Client: The target is the DUF4258 domain-containing protein from Acidiferrobacter sp. SPIII_3, and the binder is a nanobody. What chemical problem does this site pose?

Consultant: It mixes greasy and aromatic side chains with serines, charges and exposed backbone. A binder has to cover the nonpolar parts while finding partners for the polar groups it buries. The structures and binding outcomes here are all computed, not measured.

Client: These are the sequences, each numbered sequentially rather than by an antibody scheme.

Target: MDCSEVKFSGHAVQRMFERDIPKAAIMAIINNGEIIQHYPSGVSVLILGFAGNRPLHVVVARLPEGGTCLVVTTYVPDPQIWSDDYRSRRTP

Starting nanobody: QVQLVESGGGLVQAGGSLRLSCVVSGSIPDINLFGWYRQAPGKQRELVAAIVDERFKGYVDSVKGRFTISKDNAKKTVYLQMNSLKPEDTADYFCNLEQFGEEPEDVWGQGTQVTVSS

Modelled complex:
Amino acid sequence: MDCSEVKFSGHAVQRMFERDIPKAAIMAIINNGEIIQHYPSGVSVLILGFAGNRPLHVVVARLPEGGTCLVVTTYVPDPQIWSDDYRSRRTP
Amino acid sequence: QVQLVESGGGLVQAGGSLRLSCVVSGSIPDINLFGWYRQAPGKQRELVAAIVDERFKGYVDSVKGRFTISKDNAKKTVYLQMNSLKPEDTADYFCNLEQFGEEPEDVWGQGTQVTVSS
């Protein structure tokens, strides 16, 4: 994903702290990860990447001004919710 | 459960101002993005402005310097202040809330019409 500037929401910073996710890992996932979902508004995407063996989901909004990307939240995909490859929600 | 209701549209002469309001009913989730979108007849709906937290705002180039997005958490309301209006701003304006995480949601209002006459 091509971002001229990356900013972090307060919620994203809190999740990174709680989950021991370094900023460098999030930046690597933004640059090299796989976009697995475009949210319906067209502004936000879900990116899959890995920190070592740990899968991470990163929600990024591309704000309209100048390629600025905002990290909205991040989390470790819950295996009860997500498929074994972390790309799809399990059907109830 | 969450609903959005827009208001403040109307007919205005070019150069005029309007303030749109988007009132949120229900619980506002912690992880969200609000956006104002517009759709002119025969065109695709397009993003105009977005806000995450009170500090992180973005605008499309065509409205920069003229439009301001803001939110009042106490009133559960998101605003779009539109100044220096042009006929090309004529559209139906929609408020959108995107929720993320385990229970993602995408909520739209019914829209409010803005007509800018020359």
């Amino acid at each position: 994903m091509d971002c001229s500037e990356v900013k972090f929401s307060g919620h994203a910073v809190q999740r990174m702290f709680e989950r021991d996710i370094p900023k460098a890992a999030i930046m690597a996932i933004i640059n090299n990860g796989e976009i697995i979902q475009h949210y319906p508004s067209g502004v936000s995407v879900l990116i899959l990447g890995f920190a070592g063996n740990r899968p991470l989901h990163v929600v990024v909004a591309r704000l309209p001004e100048g390629g600025t990307c905002l990290v909205v939240t991040t989390y470790v995909p819950d295996p009860q919710i997500w498929s074994d490859d972390y790309r799809s929600r399990r059907t109830p | 459960q969450v609903q959005l209701v827009e208001s403040g549209g109307g007919l205005v002469q070019a150069g005029g101002s309007l303030r749109l309001s988007c009132v949120v009913s229900g619980s506002i989730p912690d992880i969200n993005l609000f956006g104002w979108y517009r759709q002119a007849p025969g065109k695709q709906r397009e993003l105009v402005a977005a806000i995450v937290d009170e500090r992180f705002k973005g605008y499309v180039d065509s409205v920069k310097g003229r439009f301001t997005i803001s939110k009042d958490n106490a009133k559960k309301t998101v605003y779009l202040q539109m100044n220096s209006l042009k006929p090309e701003d004529t559209a139906d304006y929609f408020c959108n809330l995107e929720q993320f995480g385990e229970e993602p949601e995408d909520v739209w209002g019914q829209g409010t019409q803005v007509t800018v006459s020359s």

Replacements are always in the nanobody. What does E102Q do in CDR3?

Consultant: It is predicted to boost binding. The glutamate touches target I81, and its backbone hydrogen-bonds to target R89. Glutamine gives up that bond but lies against target Y75, P77, D78 and I81, hydrogen-bonding to W82 and the backbone of V76 and D78. Binder G101 also gains a backbone bond to target Y75. An uncharged amide that can donate hydrogen bonds probably suits this partly acidic patch. This becomes the working design.

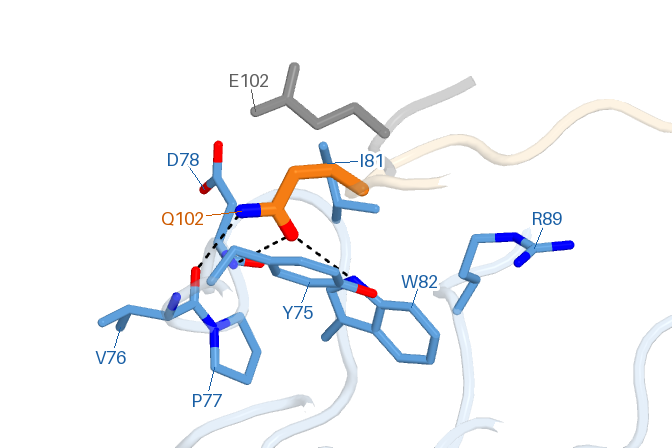
E102Q beside target Y75, D78 and W82, with the old side chain gray, the new one orange and target residues blue. Each close-up shows one of several predicted models, with close polar atoms joined by dashes; some don't hold up in repeat predictions, and the text doesn't count them.

Client: And G101W, next door?

Consultant: That is predicted to be damaging. The backbone bond to target Y75 disappears, and tryptophan only grazes target R89. Binder Q102 also loses target P77 and its bond to W82. The bulk may distort the loop, so glycine stays.

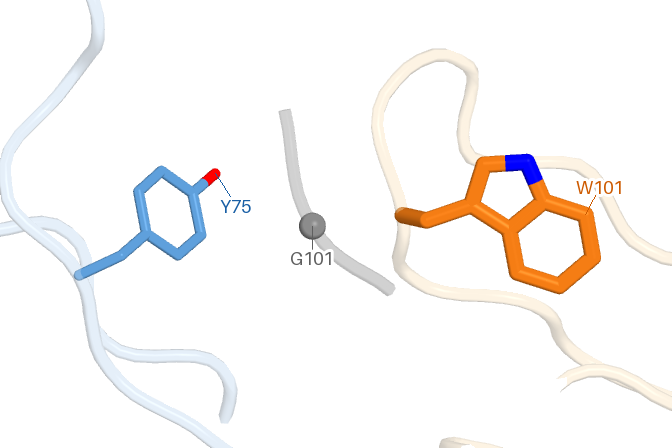
G101W with target Y75.

Client: What about Y59N in CDR2?

Consultant: The prediction is neutral. Tyrosine only brushes target P64 and E65, and asparagine only P64, so little seems to be at stake. Binder Y37 picks up target S41, but the working design is unchanged.

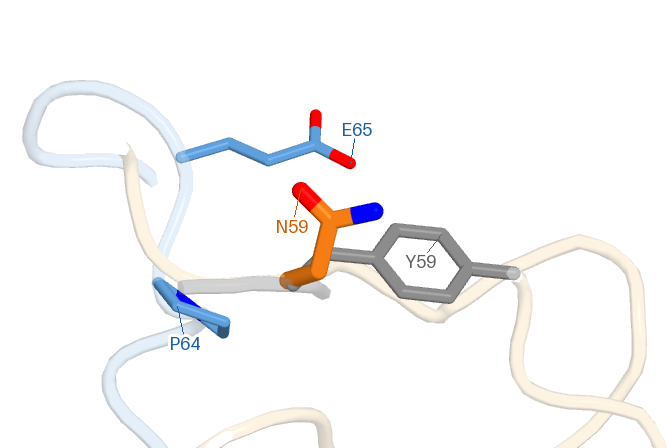
Y59N near target P64 and E65.

Client: How does G58S fare, also in CDR2?

Consultant: It is predicted to be tolerated. Glycine skims target L63, P64 and E65, whereas serine rests against L63 and P64. Meanwhile, binder Q102 loses target P77. A small side chain apparently fits without net benefit, and it is not kept.

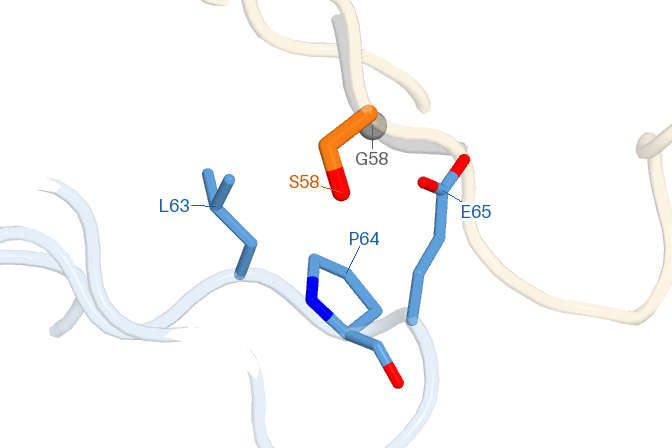
G58S beside target L63, P64 and E65.

Client: What happens with F56Y/E98Q, in CDR2 and CDR3?

Consultant: This design is predicted to bind more tightly. Tyrosine keeps phenylalanine's contacts with target K7 and L70, and trades those with F8 and S9 for a hydrogen bond to the F8 backbone. Glutamine drops glutamate's bonds to target S41 and S44 and leans on Y39. Binder D30 gains a backbone bond to target H11, and binder Y37 meets target S41.

Pairing a strand's backbone could help, as could removing a charge from the interface, but neither replacement can take the credit alone. Both enter the working design.

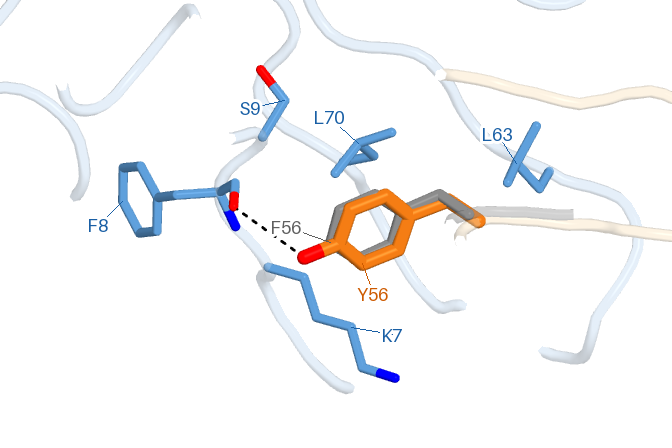
F56Y with target K7, F8, S9 and L70.

Client: And D53V in CDR2?

Consultant: Predicted binding is about the same. Aspartate sits loosely by target S9, G10 and H11, and valine just as loosely by S9 and V72. Neither engages much, so aspartate remains.

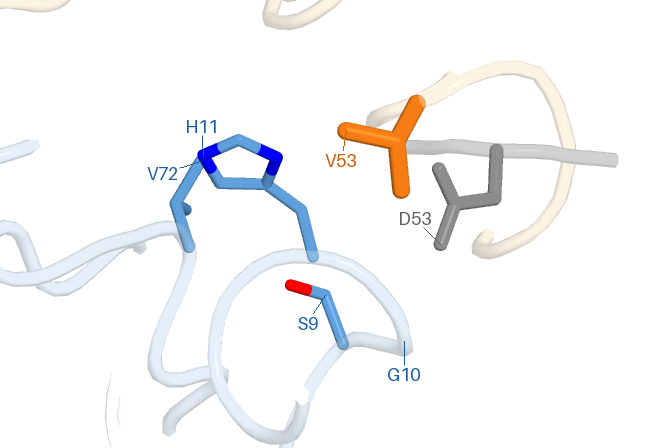
D53V near target S9, G10, H11 and V72.

Client: Back in CDR3, what does Q102M do?

Consultant: It is predicted to diminish binding. Methionine keeps target I81 and makes a backbone bond to R89, but loses Y75, D78 and all of glutamine's hydrogen bonds. The bond from binder G101 to target Y75 goes too, while binder Q98 replaces Y37 at target S41. Methionine is similar in size to glutamine, which suggests that the amide is what counts. Glutamine is retained.

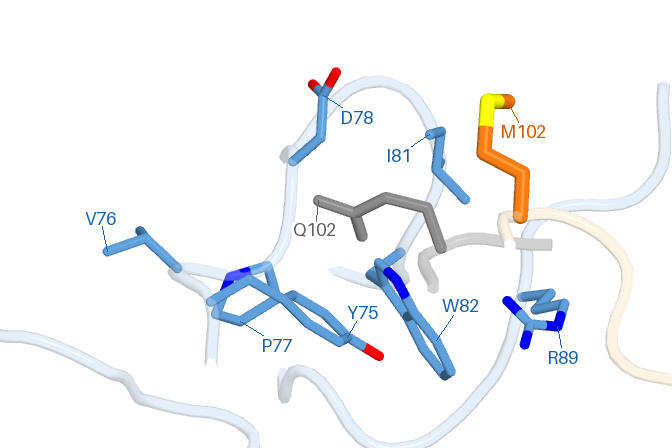
Q102M among target Y75, D78, I81, W82 and R89.

Client: What about F100Y/D106N, both in CDR3?

Consultant: The pair is predicted to be advantageous. Tyrosine occupies the same pocket as phenylalanine, formed by target Y39, S44, V59 and V72, and adds a hydrogen bond to S44. Asparagine sits against target P40 as aspartate does, without the charge. Binder D30 loses its bond to target H11. A hydroxyl plausibly suits a greasy pocket containing a serine, though either replacement could be responsible. Both carry forward.

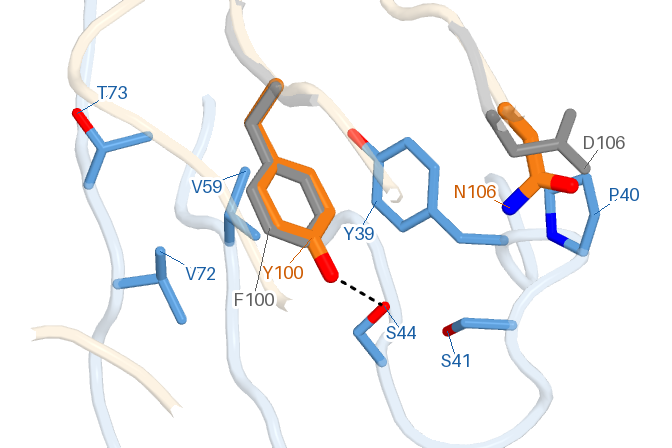
F100Y/D106N with target Y39, P40, S44, V59 and V72.

Client: How does G58Q/G101R come out, across CDR2 and CDR3?

Consultant: It is predicted to be deleterious. Glutamine reaches target L63, which glycine only skims, and binder L47 shifts from target P64 to L63. Arginine finds no stable partner, and the backbone bond to target Y75 is lost. Binder Y56 gains target F8 and S9, while binder Q102 loses its close fit against target D78. The lost bond echoes G101W, but the blame cannot be divided. Both glycines stay.

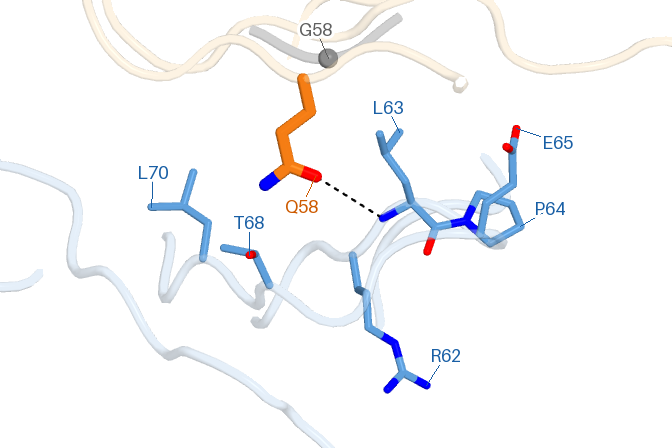
G58Q beside target L63, P64 and E65.

Client: And I31A in CDR1?

Consultant: That is predicted to be beneficial, and it joins the working design. Alanine touches target H11 and T73 just as isoleucine does, and binder D30 now settles against H11. The smaller side chain may let the loop sit more comfortably, although the contacts offer only that hint.

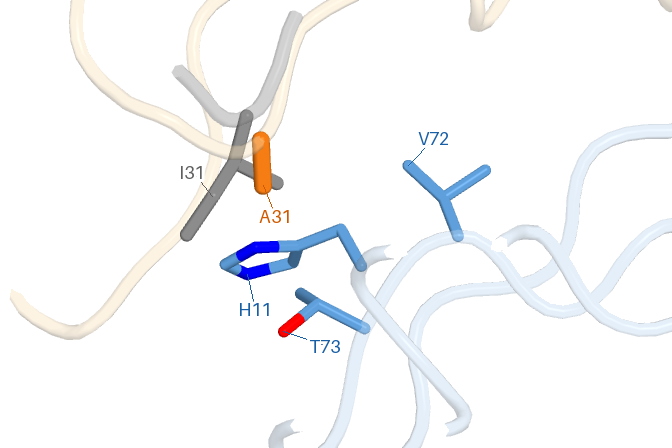
I31A with target H11, V72 and T73.

Client: What does G58V do in CDR2?

Consultant: This design is predicted to bind more weakly. Valine, like glycine, makes only glancing contacts, here with target V43, R62, L63 and P64, and framework residue L47 of the binder loses target P64. Since serine is tolerated, the trouble may be valine's branched bulk. It is dropped.

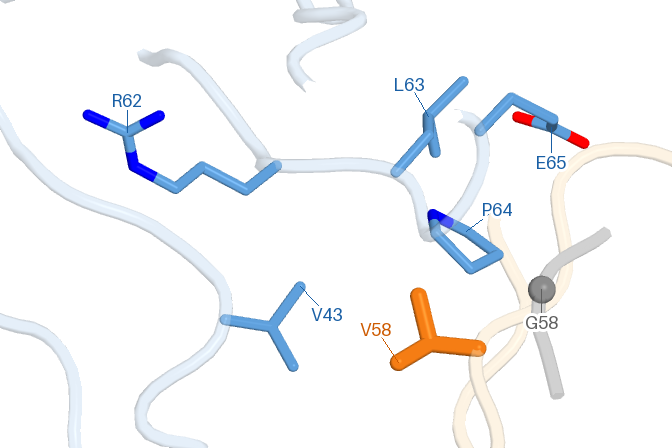
G58V near target V43, R62, L63 and P64.

Client: And Q98I/Q102E in CDR3?

Consultant: Together they are predicted to diminish binding. Isoleucine keeps target Y39 and adds S41. Glutamate still bonds to target W82 and the D78 backbone, and gains a backbone bond to R89, but it loses P77 and the V76 bond and brings its negative charge close to D78. Binder G101 loses its bond to target Y75, and binder E103 leaves target I81. Repulsion would fit the E102Q result, though isoleucine may contribute. Both glutamines remain.

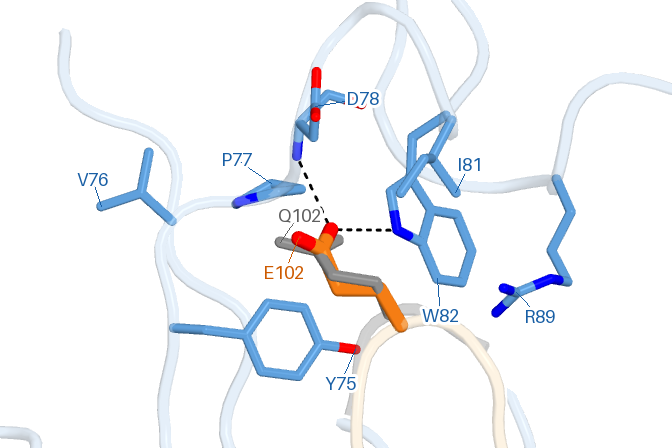
Q102E among target Y75, V76, D78, W82 and R89.

Client: What about L33W in CDR1?

Consultant: The predicted effect is damaging. Leucine touches target V43, while tryptophan extends to A61 and L63 as well. The extra contact does not explain the outcome; perhaps the large ring fits only with strain. Leucine is kept.

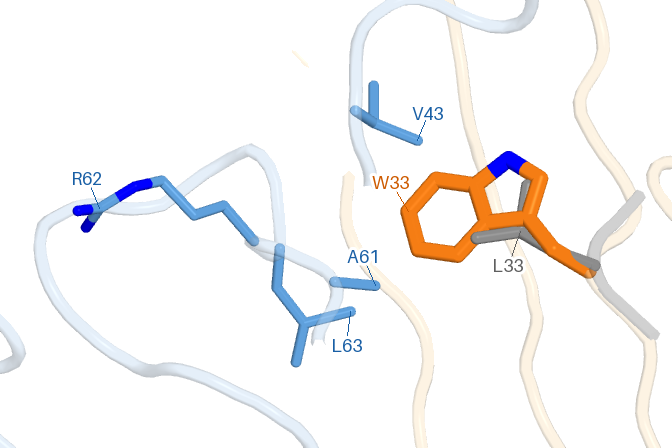
L33W with target V43, A61 and L63.

Client: How does V52Y fare in CDR2?

Consultant: It is predicted to be neutral. Tyrosine keeps valine's contact with target L70 and adds S9. Binder A50 meets target L63, and binder Y56 bonds to the backbone of target A61 and L63. However, Y56 loses target K7, and binder L33 loses target V43. The gains and losses seem to cancel, so valine stays.

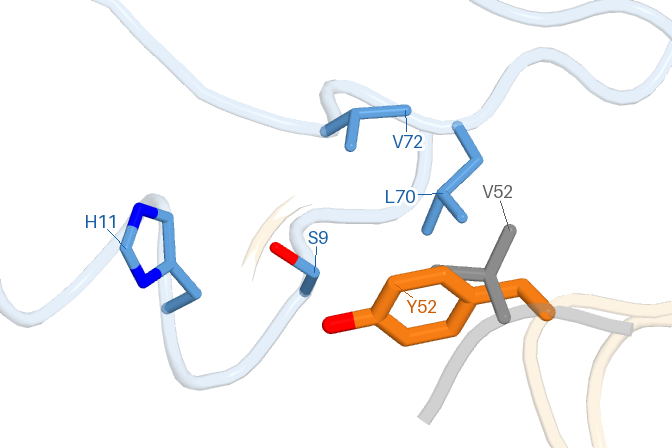
V52Y beside target S9, H11, L70 and V72.

Client: And N106T in CDR3?

Consultant: It is predicted to be tolerated. Threonine rests on target P40 as asparagine does, and binder L47 gains target V43. Either small polar side chain seems adequate, and the working design keeps asparagine.

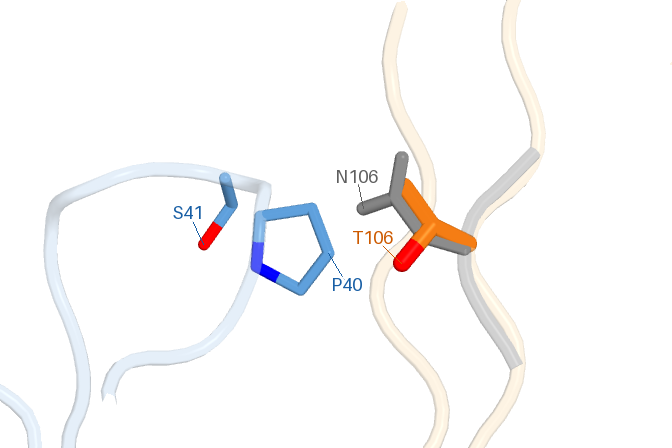
N106T with target P40 and S41.

Client: What does Y59F do in CDR2?

Consultant: It leaves predicted binding essentially unchanged and is not adopted. Both rings merely graze target P64, so the hydroxyl appears to add little to this interface.

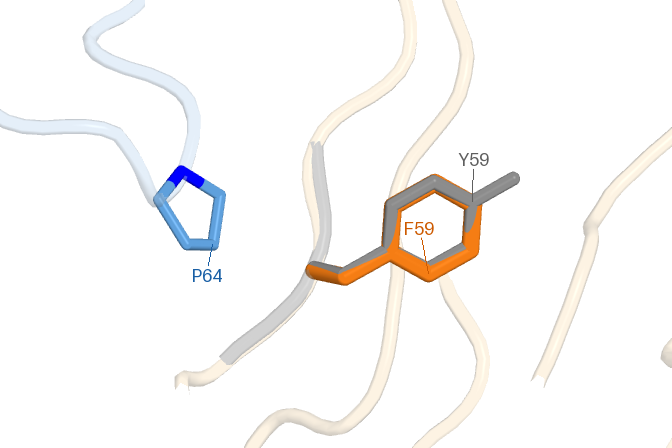
Y59F near target P64.

Client: Which design comes out best overall?

Consultant: The one carrying I31A/F56Y/E98Q/F100Y/E102Q/D106N. It is predicted to bind far more tightly than the starting nanobody, and its interface is modelled with confidence.

Final nanobody: QVQLVESGGGLVQAGGSLRLSCVVSGSIPDANLFGWYRQAPGKQRELVAAIVDERYKGYVDSVKGRFTISKDNAKKTVYLQMNSLKPEDTADYFCNLQQYGQEPENVWGQGTQVTVSS

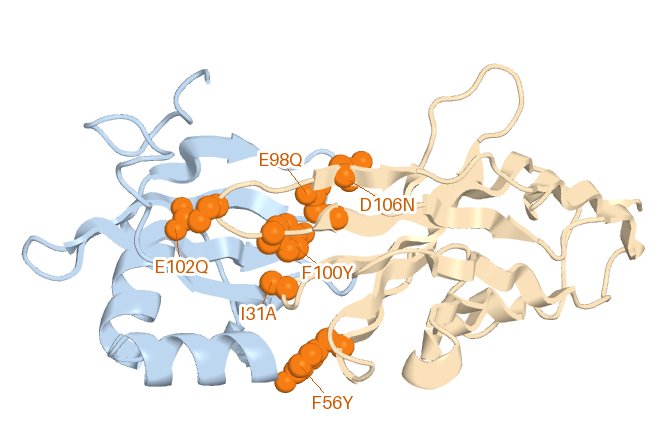
The final complex, with the target pale blue, the binder pale orange and side chains that differ from the start as orange spheres.

Client: So what does this target want from a binder?

Consultant: The predictions favor a CDR3 that combines close fit with uncharged hydrogen bonding. The clearest case is glutamine at binder position 102, engaging target Y75 through D78, I81 and W82, beside a glycine at 101 whose backbone bonds to Y75.

They also favor tyrosine at binder 100, in the pocket of target Y39, S44, V59 and V72, and at binder 56, against target K7, L70 and the F8 backbone. Neutral amides at binder 98 and 106 cover target Y39 and P40. These tyrosines and amides are supported only as paired replacements. In CDR1, alanine at 31 suits target H11 and T73, and leucine at 33 suits V43. Binder positions 52, 53 and 59 look permissive.

The predictions argue against glutamate or methionine at binder 102, bulk at 101, tryptophan at 33 and valine at 58. Touching more of this target does not by itself improve predicted binding.